# A nanobody against the splicing factor ISY1

The target is a sequence from the pre-mRNA-splicing factor ISY1 homolog: MPHSQERRPFLASECNELPKAEKWRRQIISEISKKVAQIQNAGLGEFKIRDLNDEINKLLREKGHWEVRIKELGGPDYRVRI

The starting nanobody is: QVQLQESGGGLVQAGGSLRLSCAASGSSFGGNWMGWYRQAPGKQREFVAISYEDDPLYAGSVKGRFTISRDNAKNTVYLQMNSLEPEDTAVYYCNVNYRASLYWGQGTQVTVSA

Modelled complex:
Amino acid sequence: MPHSQERRPFLASECNELPKAEKWRRQIISEISKKVAQIQNAGLGEFKIRDLNDEINKLLREKGHWEVRIKELGGPDYRVRI
Amino acid sequence: QVQLQESGGGLVQAGGSLRLSCAASGSSFGGNWMGWYRQAPGKQREFVAISYEDDPLYAGSVKGRFTISRDNAKNTVYLQMNSLEPEDTAVYYCNVNYRASLYWGQGTQVTVSA
């Protein structure tokens, strides 16, 4: 396994390279996808569903911060894309 | 409000293929997670595949055999199912996660005969 595996910064402002910011946005999307898949499985209790929703909402806010940063770095404006 | 309509189910021999479609209406399609789940008789609903911006995630039991794709211009998500096995027999539901609400289609039956 690689020794120097790069980790996503807590603050999007720490990232100054557009390709890296795009990579981090995609990583967050992948994390959200896993939780969305989990939340729709049968057999979850109310507490687990609320916990997953809270985690999804936190990740959606972080995705938003990275999207702002991507725009600052000259990338696409994902916040108006739909 | 979001409305979903699945199509493409049917009867197929083991080893065969089917392509399911799910058309979404009533909201913008982009920026949402869309997925497929299935429920066999007497069993609980289980995850099959999910996609956002063509970034797919699959259940281990279907990885390599099923492919999720989407056409945002048509507000449609697809599930290409290859190398079908009798264990894949189920009602297949598409869903969309929109504004913290989960919407389901009515389901389409897939039956795989030995």

Numbering runs sequentially along each chain, not by an antibody scheme. All structures and changes in binding described here are computed, not measured.

The nanobody lies against a largely helical site. Its W33 rests on target I32, S33, V36 and L60, while its CDR2 spans target R25, I29, K34, V36 and K63. Framework residues Y37, Q44, R45, F47 and W104 meet the target's A37 to A42 stretch. Each round makes replacements in the template, the best design so far.

## Round 1: I50T/Y52E/L102I

Binder I50 touches target V36, Y52 lies against target I29 and hydrogen-bonds to K63, and L102 touches target Q40. With all three replaced, predicted affinity is lowered. No reliable pose emerges. Lost nonpolar surface may be responsible, but no single replacement can be blamed.

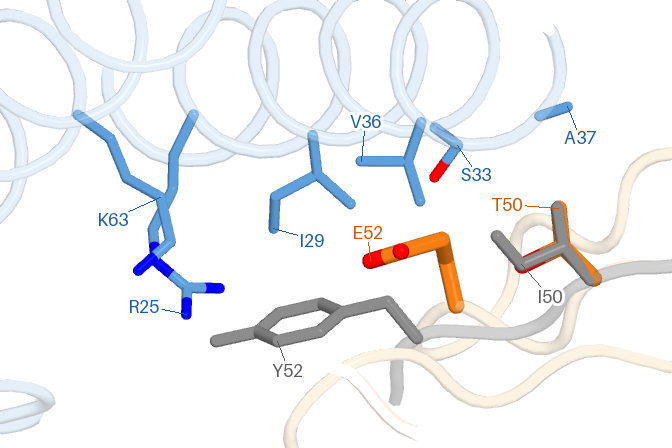
Y52E and I50T laid onto the template's pose near target I29, V36 and K63, with old side chains gray, new ones orange and target residues blue. These views use one predicted model apiece and draw its polar contacts as dashes; a bond that most other predictions lack is treated as absent in the text.

## Round 2: S28D

In CDR1, S28 only grazes target I82. S28D seems, in the model, to leave affinity intact. The aspartate finds no lasting partner, suggesting that this position contributes little. The template stays.

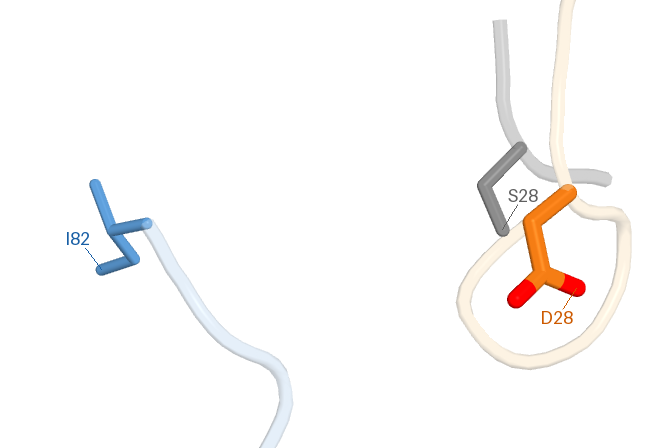
S28D beside target I82.

## Round 3: I50W/Y52F/N95H

Binder I50 meets target V36, Y52 meets target I29 and K63, and N95 brushes target Q40. Upon their replacement, the complex is predicted to form far less readily. The pose is uncertain. Crowding by tryptophan and loss of the tyrosine hydroxyl are both plausible causes.

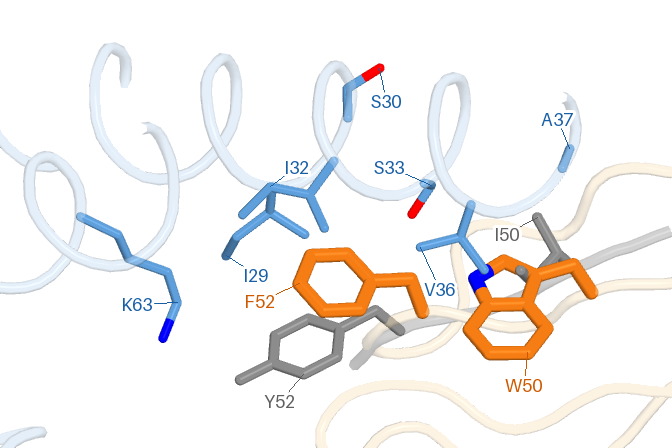
Y52F and I50W near target I29, S33, V36 and K63.

## Round 4: S28T

Binder S28 again starts from its marginal contact with target I82. Versus the template, S28T is expected to bind about equally well. Threonine makes no stable contact, and a new one between binder D55 and target I29 brings no evident benefit. The template stays.

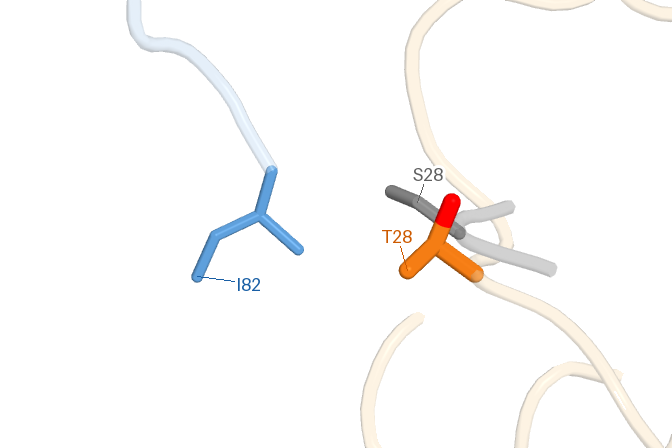
S28T beside target I82.

## Round 5: G31D

Binder G31, in CDR1, has no consistent target contact. Taken alone, G31D may well bind more tightly than the template, according to the prediction. The aspartate forms salt bridges with target K63 and R81, and binder N97 now touches target V36. A carboxylate probably suits this basic patch. G31D enters the template.

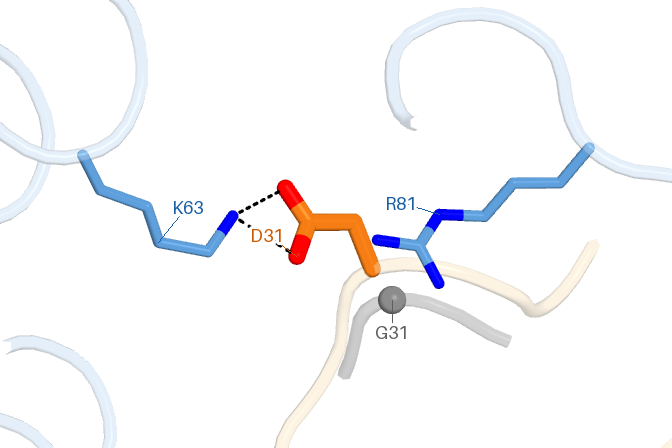
G31D with target K63 and R81.

## Round 6: W33M/N95D/N97Q

Binder W33 covers target I32, S33, V36 and L60 and hydrogen-bonds to S33; N95 skims target Q40 and N97 touches target V36. Replacing the three lowers computed affinity sharply. No dependable pose remains. Loss of the broad indole ring is a likely cause, though it is not isolated here.

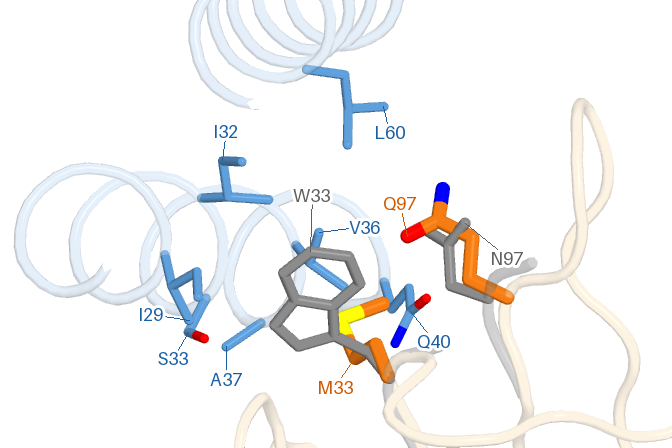
W33M and N97Q laid onto the template's pose near target I32, S33, V36 and Q40.

## Round 7: I50M

Binder I50 sits against target V36. I50M appears to diminish predicted affinity. Methionine is also nonpolar but more flexible, and with no trustworthy pose the contacts cannot explain the loss.

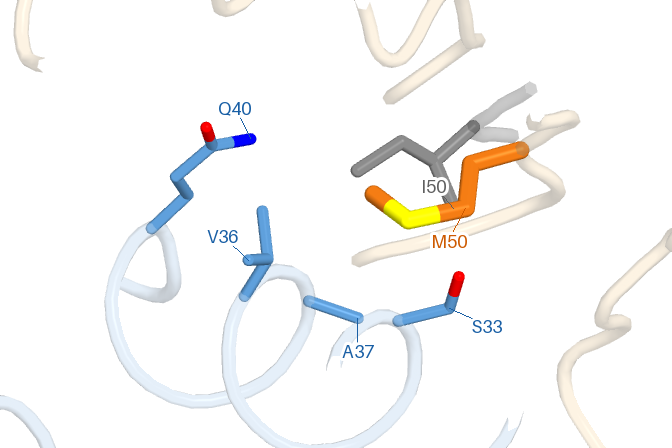
I50M near target S33, V36 and A37.

## Round 8: Y52W

Binder Y52 lies on target I29 and K63 and now hydrogen-bonds to both K63 and R81. Upon Y52W, the modelled complex forms less readily. Tryptophan reaches target I29, I32, L60 and K63 but makes neither hydrogen bond. Binder D31 also loses its bridge to target K63, and binder W33 its hold on target S33. The larger ring seems to gain surface at the expense of polar pairings.

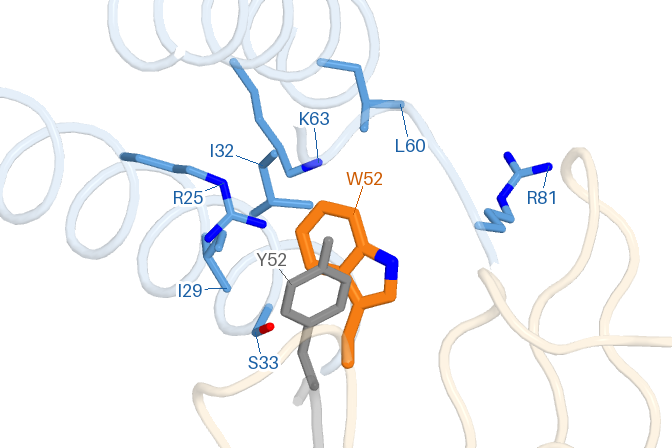
Y52W among target I29, I32, L60, K63 and R81.

## Round 9: G30S/I50M/D55I

Binder G30 grazes target R81, I50 touches target V36, and D55 has no regular partner. Versus the template, this variant is predicted to bind better. Binder I55 lies against target R26 and I29, M50 spreads across target S33, V36 and A37, and S30 still only grazes R81.

Some contacts lapse, including the bridge from binder D31 to target K63. Added nonpolar packing may outweigh them, although this round cannot apportion credit. All three replacements are carried forward.

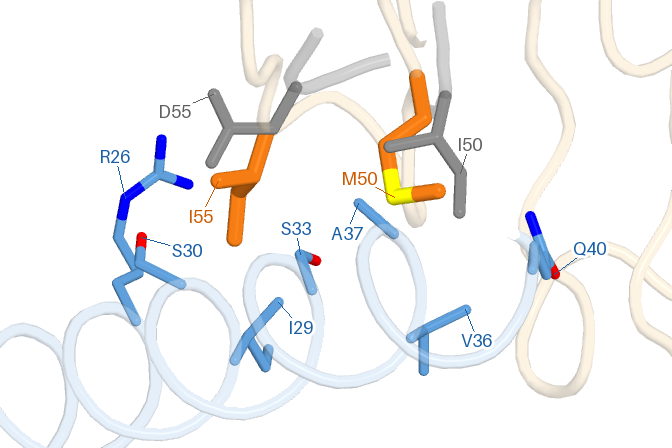
I50M and D55I along target R26, I29, S33, V36 and A37.

## Round 10: W33Y/Y52M/L57I

Binder W33 covers target I32, S33 and V36, Y52 touches target I29, and L57 touches target S33 and K34. The variant may well bind far less tightly than the template, the model suggests. It has no convincing pose. All three new side chains can pack, so shape may matter here as much as nonpolar character.

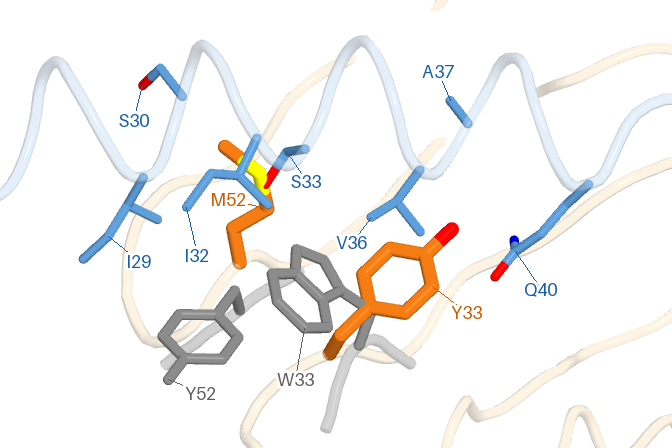
W33Y and Y52M laid onto the template's pose near target I29, I32, S33 and V36.

## Round 11: I55T

Consider I55T, at a binder position that leans on target R26 and I29. Predicted affinity is greatly lowered. Threonine keeps I29 but loses R26. Binder E53 gains a salt bridge to target K63 but also comes near the like-charged target E67. Isoleucine's larger nonpolar surface probably matters, which points to D55I as a contributor in round 9.

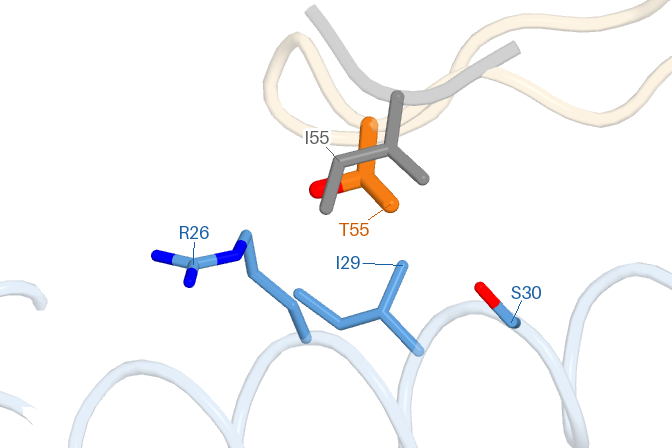
I55T near target R26, I29 and S30.

## Round 12: E53L/D54E/N95K

Binder E53 forms salt bridges with target R25 and R81, D54 pairs with target R26, and N95 brushes target Q40. The replacements seem to diminish computed affinity severely. The binder cannot be placed with confidence. Removing an acid and adding a base plausibly suits this arginine-rich site poorly, though the effects are not separated.

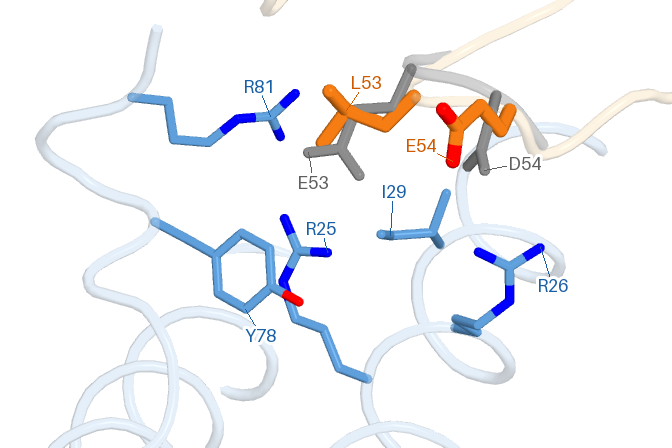
E53L and D54E laid onto the template's pose near target R25, R26 and R81.

## Round 13: M50I

Binder M50 spans target S33, V36 and A37. Upon its return to isoleucine, the complex is predicted to form about as readily. Isoleucine touches only V36, while binder Y52 regains target K63. Methionine's extra contacts thus appear to add little, and its cost in round 7 seems to depend on context. The template keeps M50.

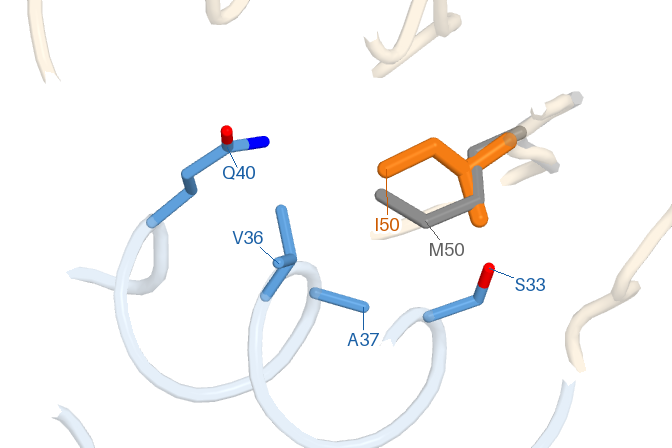
M50I near target S33, V36 and A37.

## Round 14: S28I/Y98R/S101Q

None of binder S28, Y98 and S101 has a persistent target contact. Versus the template, the triple variant is predicted to bind far better. The new side chains make no lasting contact either, but binder F29 now meets target I82, Y37 meets target N41, and Q44 regains target A42. An indirect effect on loop shape is possible; the contacts do not identify the cause. All three join the template.

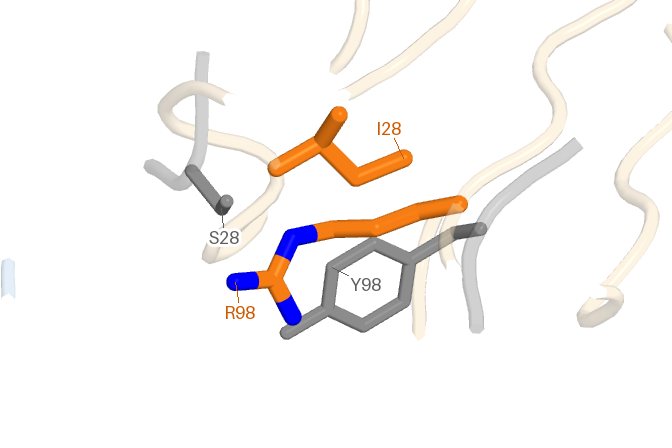
S28I and Y98R, with no target residue close enough to be drawn.

## Round 15: E53K/N97R/L102I

Binder E53 pairs with target R25, while N97 and L102 touch target Q40, N97 with a hydrogen bond. By the computation, this variant may well bind much less tightly than the template. No credible pose is found. Lysine could repel target R25, and arginine could disrupt the pairing at Q40, but neither is tested alone.

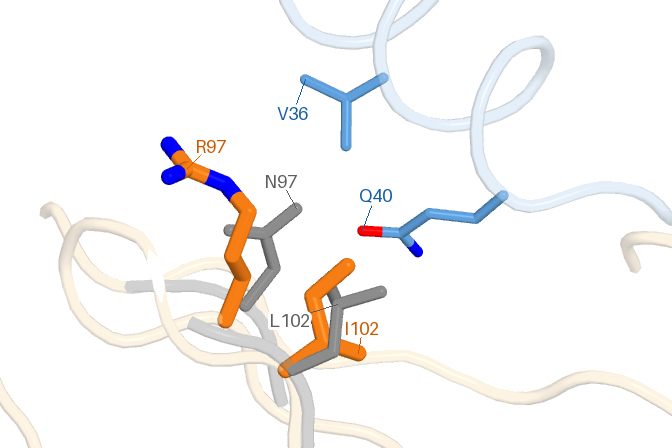
N97R and L102I laid onto the template's pose near target V36 and Q40.

## Round 16: W33S

Consider W33S, which replaces the binder ring that covers target I32, S33 and V36 and hydrogen-bonds to S33. Modelled affinity is steeply lowered. Serine holds no target contact, and binder Y37 and Q44 lose target N41 and A42. This single replacement supports W33 as an anchor, consistent with rounds 6 and 10.

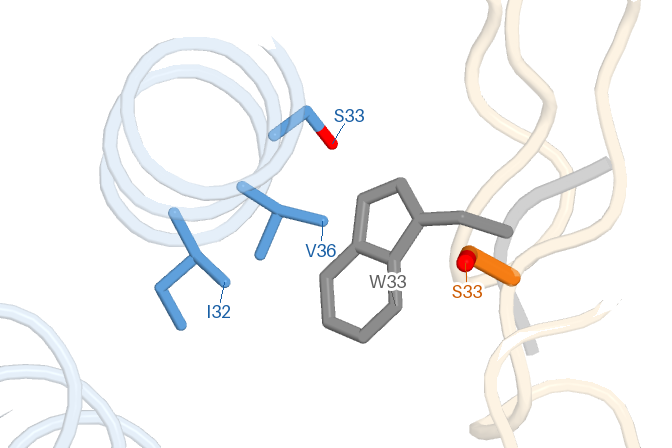
W33S opposite target I32, S33 and V36.

## The final design

The best design comes from round 14 and carries S28I/G30S/G31D/I50M/D55I/Y98R/S101Q. It has a confidently modelled interface and is predicted to bind far better than the start.

Its sequence is: QVQLQESGGGLVQAGGSLRLSCAASGSIFSDNWMGWYRQAPGKQREFVAMSYEDIPLYAGSVKGRFTISRDNAKNTVYLQMNSLEPEDTAVYYCNVNRRAQLYWGQGTQVTVSA

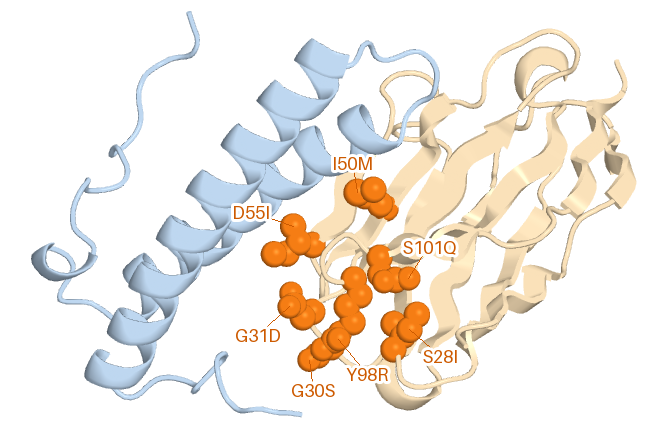
The whole final complex, target pale blue and binder pale orange, with side chains that differ from the start as orange spheres.

## What this target wants from a binder

The predictions favor nonpolar packing along the target helix from R26 to A37. The clearest requirements are tryptophan at binder 33, over target I32, S33 and V36, and isoleucine at 55, against target R26 and I29. Tyrosine at 52 is preferred to tryptophan, and position 50 accepts isoleucine or, in the later template, methionine.

Around this core, the models favor acids facing basic residues: binder E53 and D54 pair with target R25 and R26. Aspartate at binder 31 helps when introduced, although its salt bridges are absent from the final interface. Target Q40 is held by hydrogen bonds from binder Y37, R45, N95 and N97, with L102 alongside. Binder I28, R98 and Q101 are favored as a set, for reasons that remain unclear.

The predictions argue against small polar side chains at binder 33 or 55 and a larger ring at 52. Less certainly, since the evidence comes from combined replacements, they disfavor removing the acid at 53 or placing charges at 95 and 97.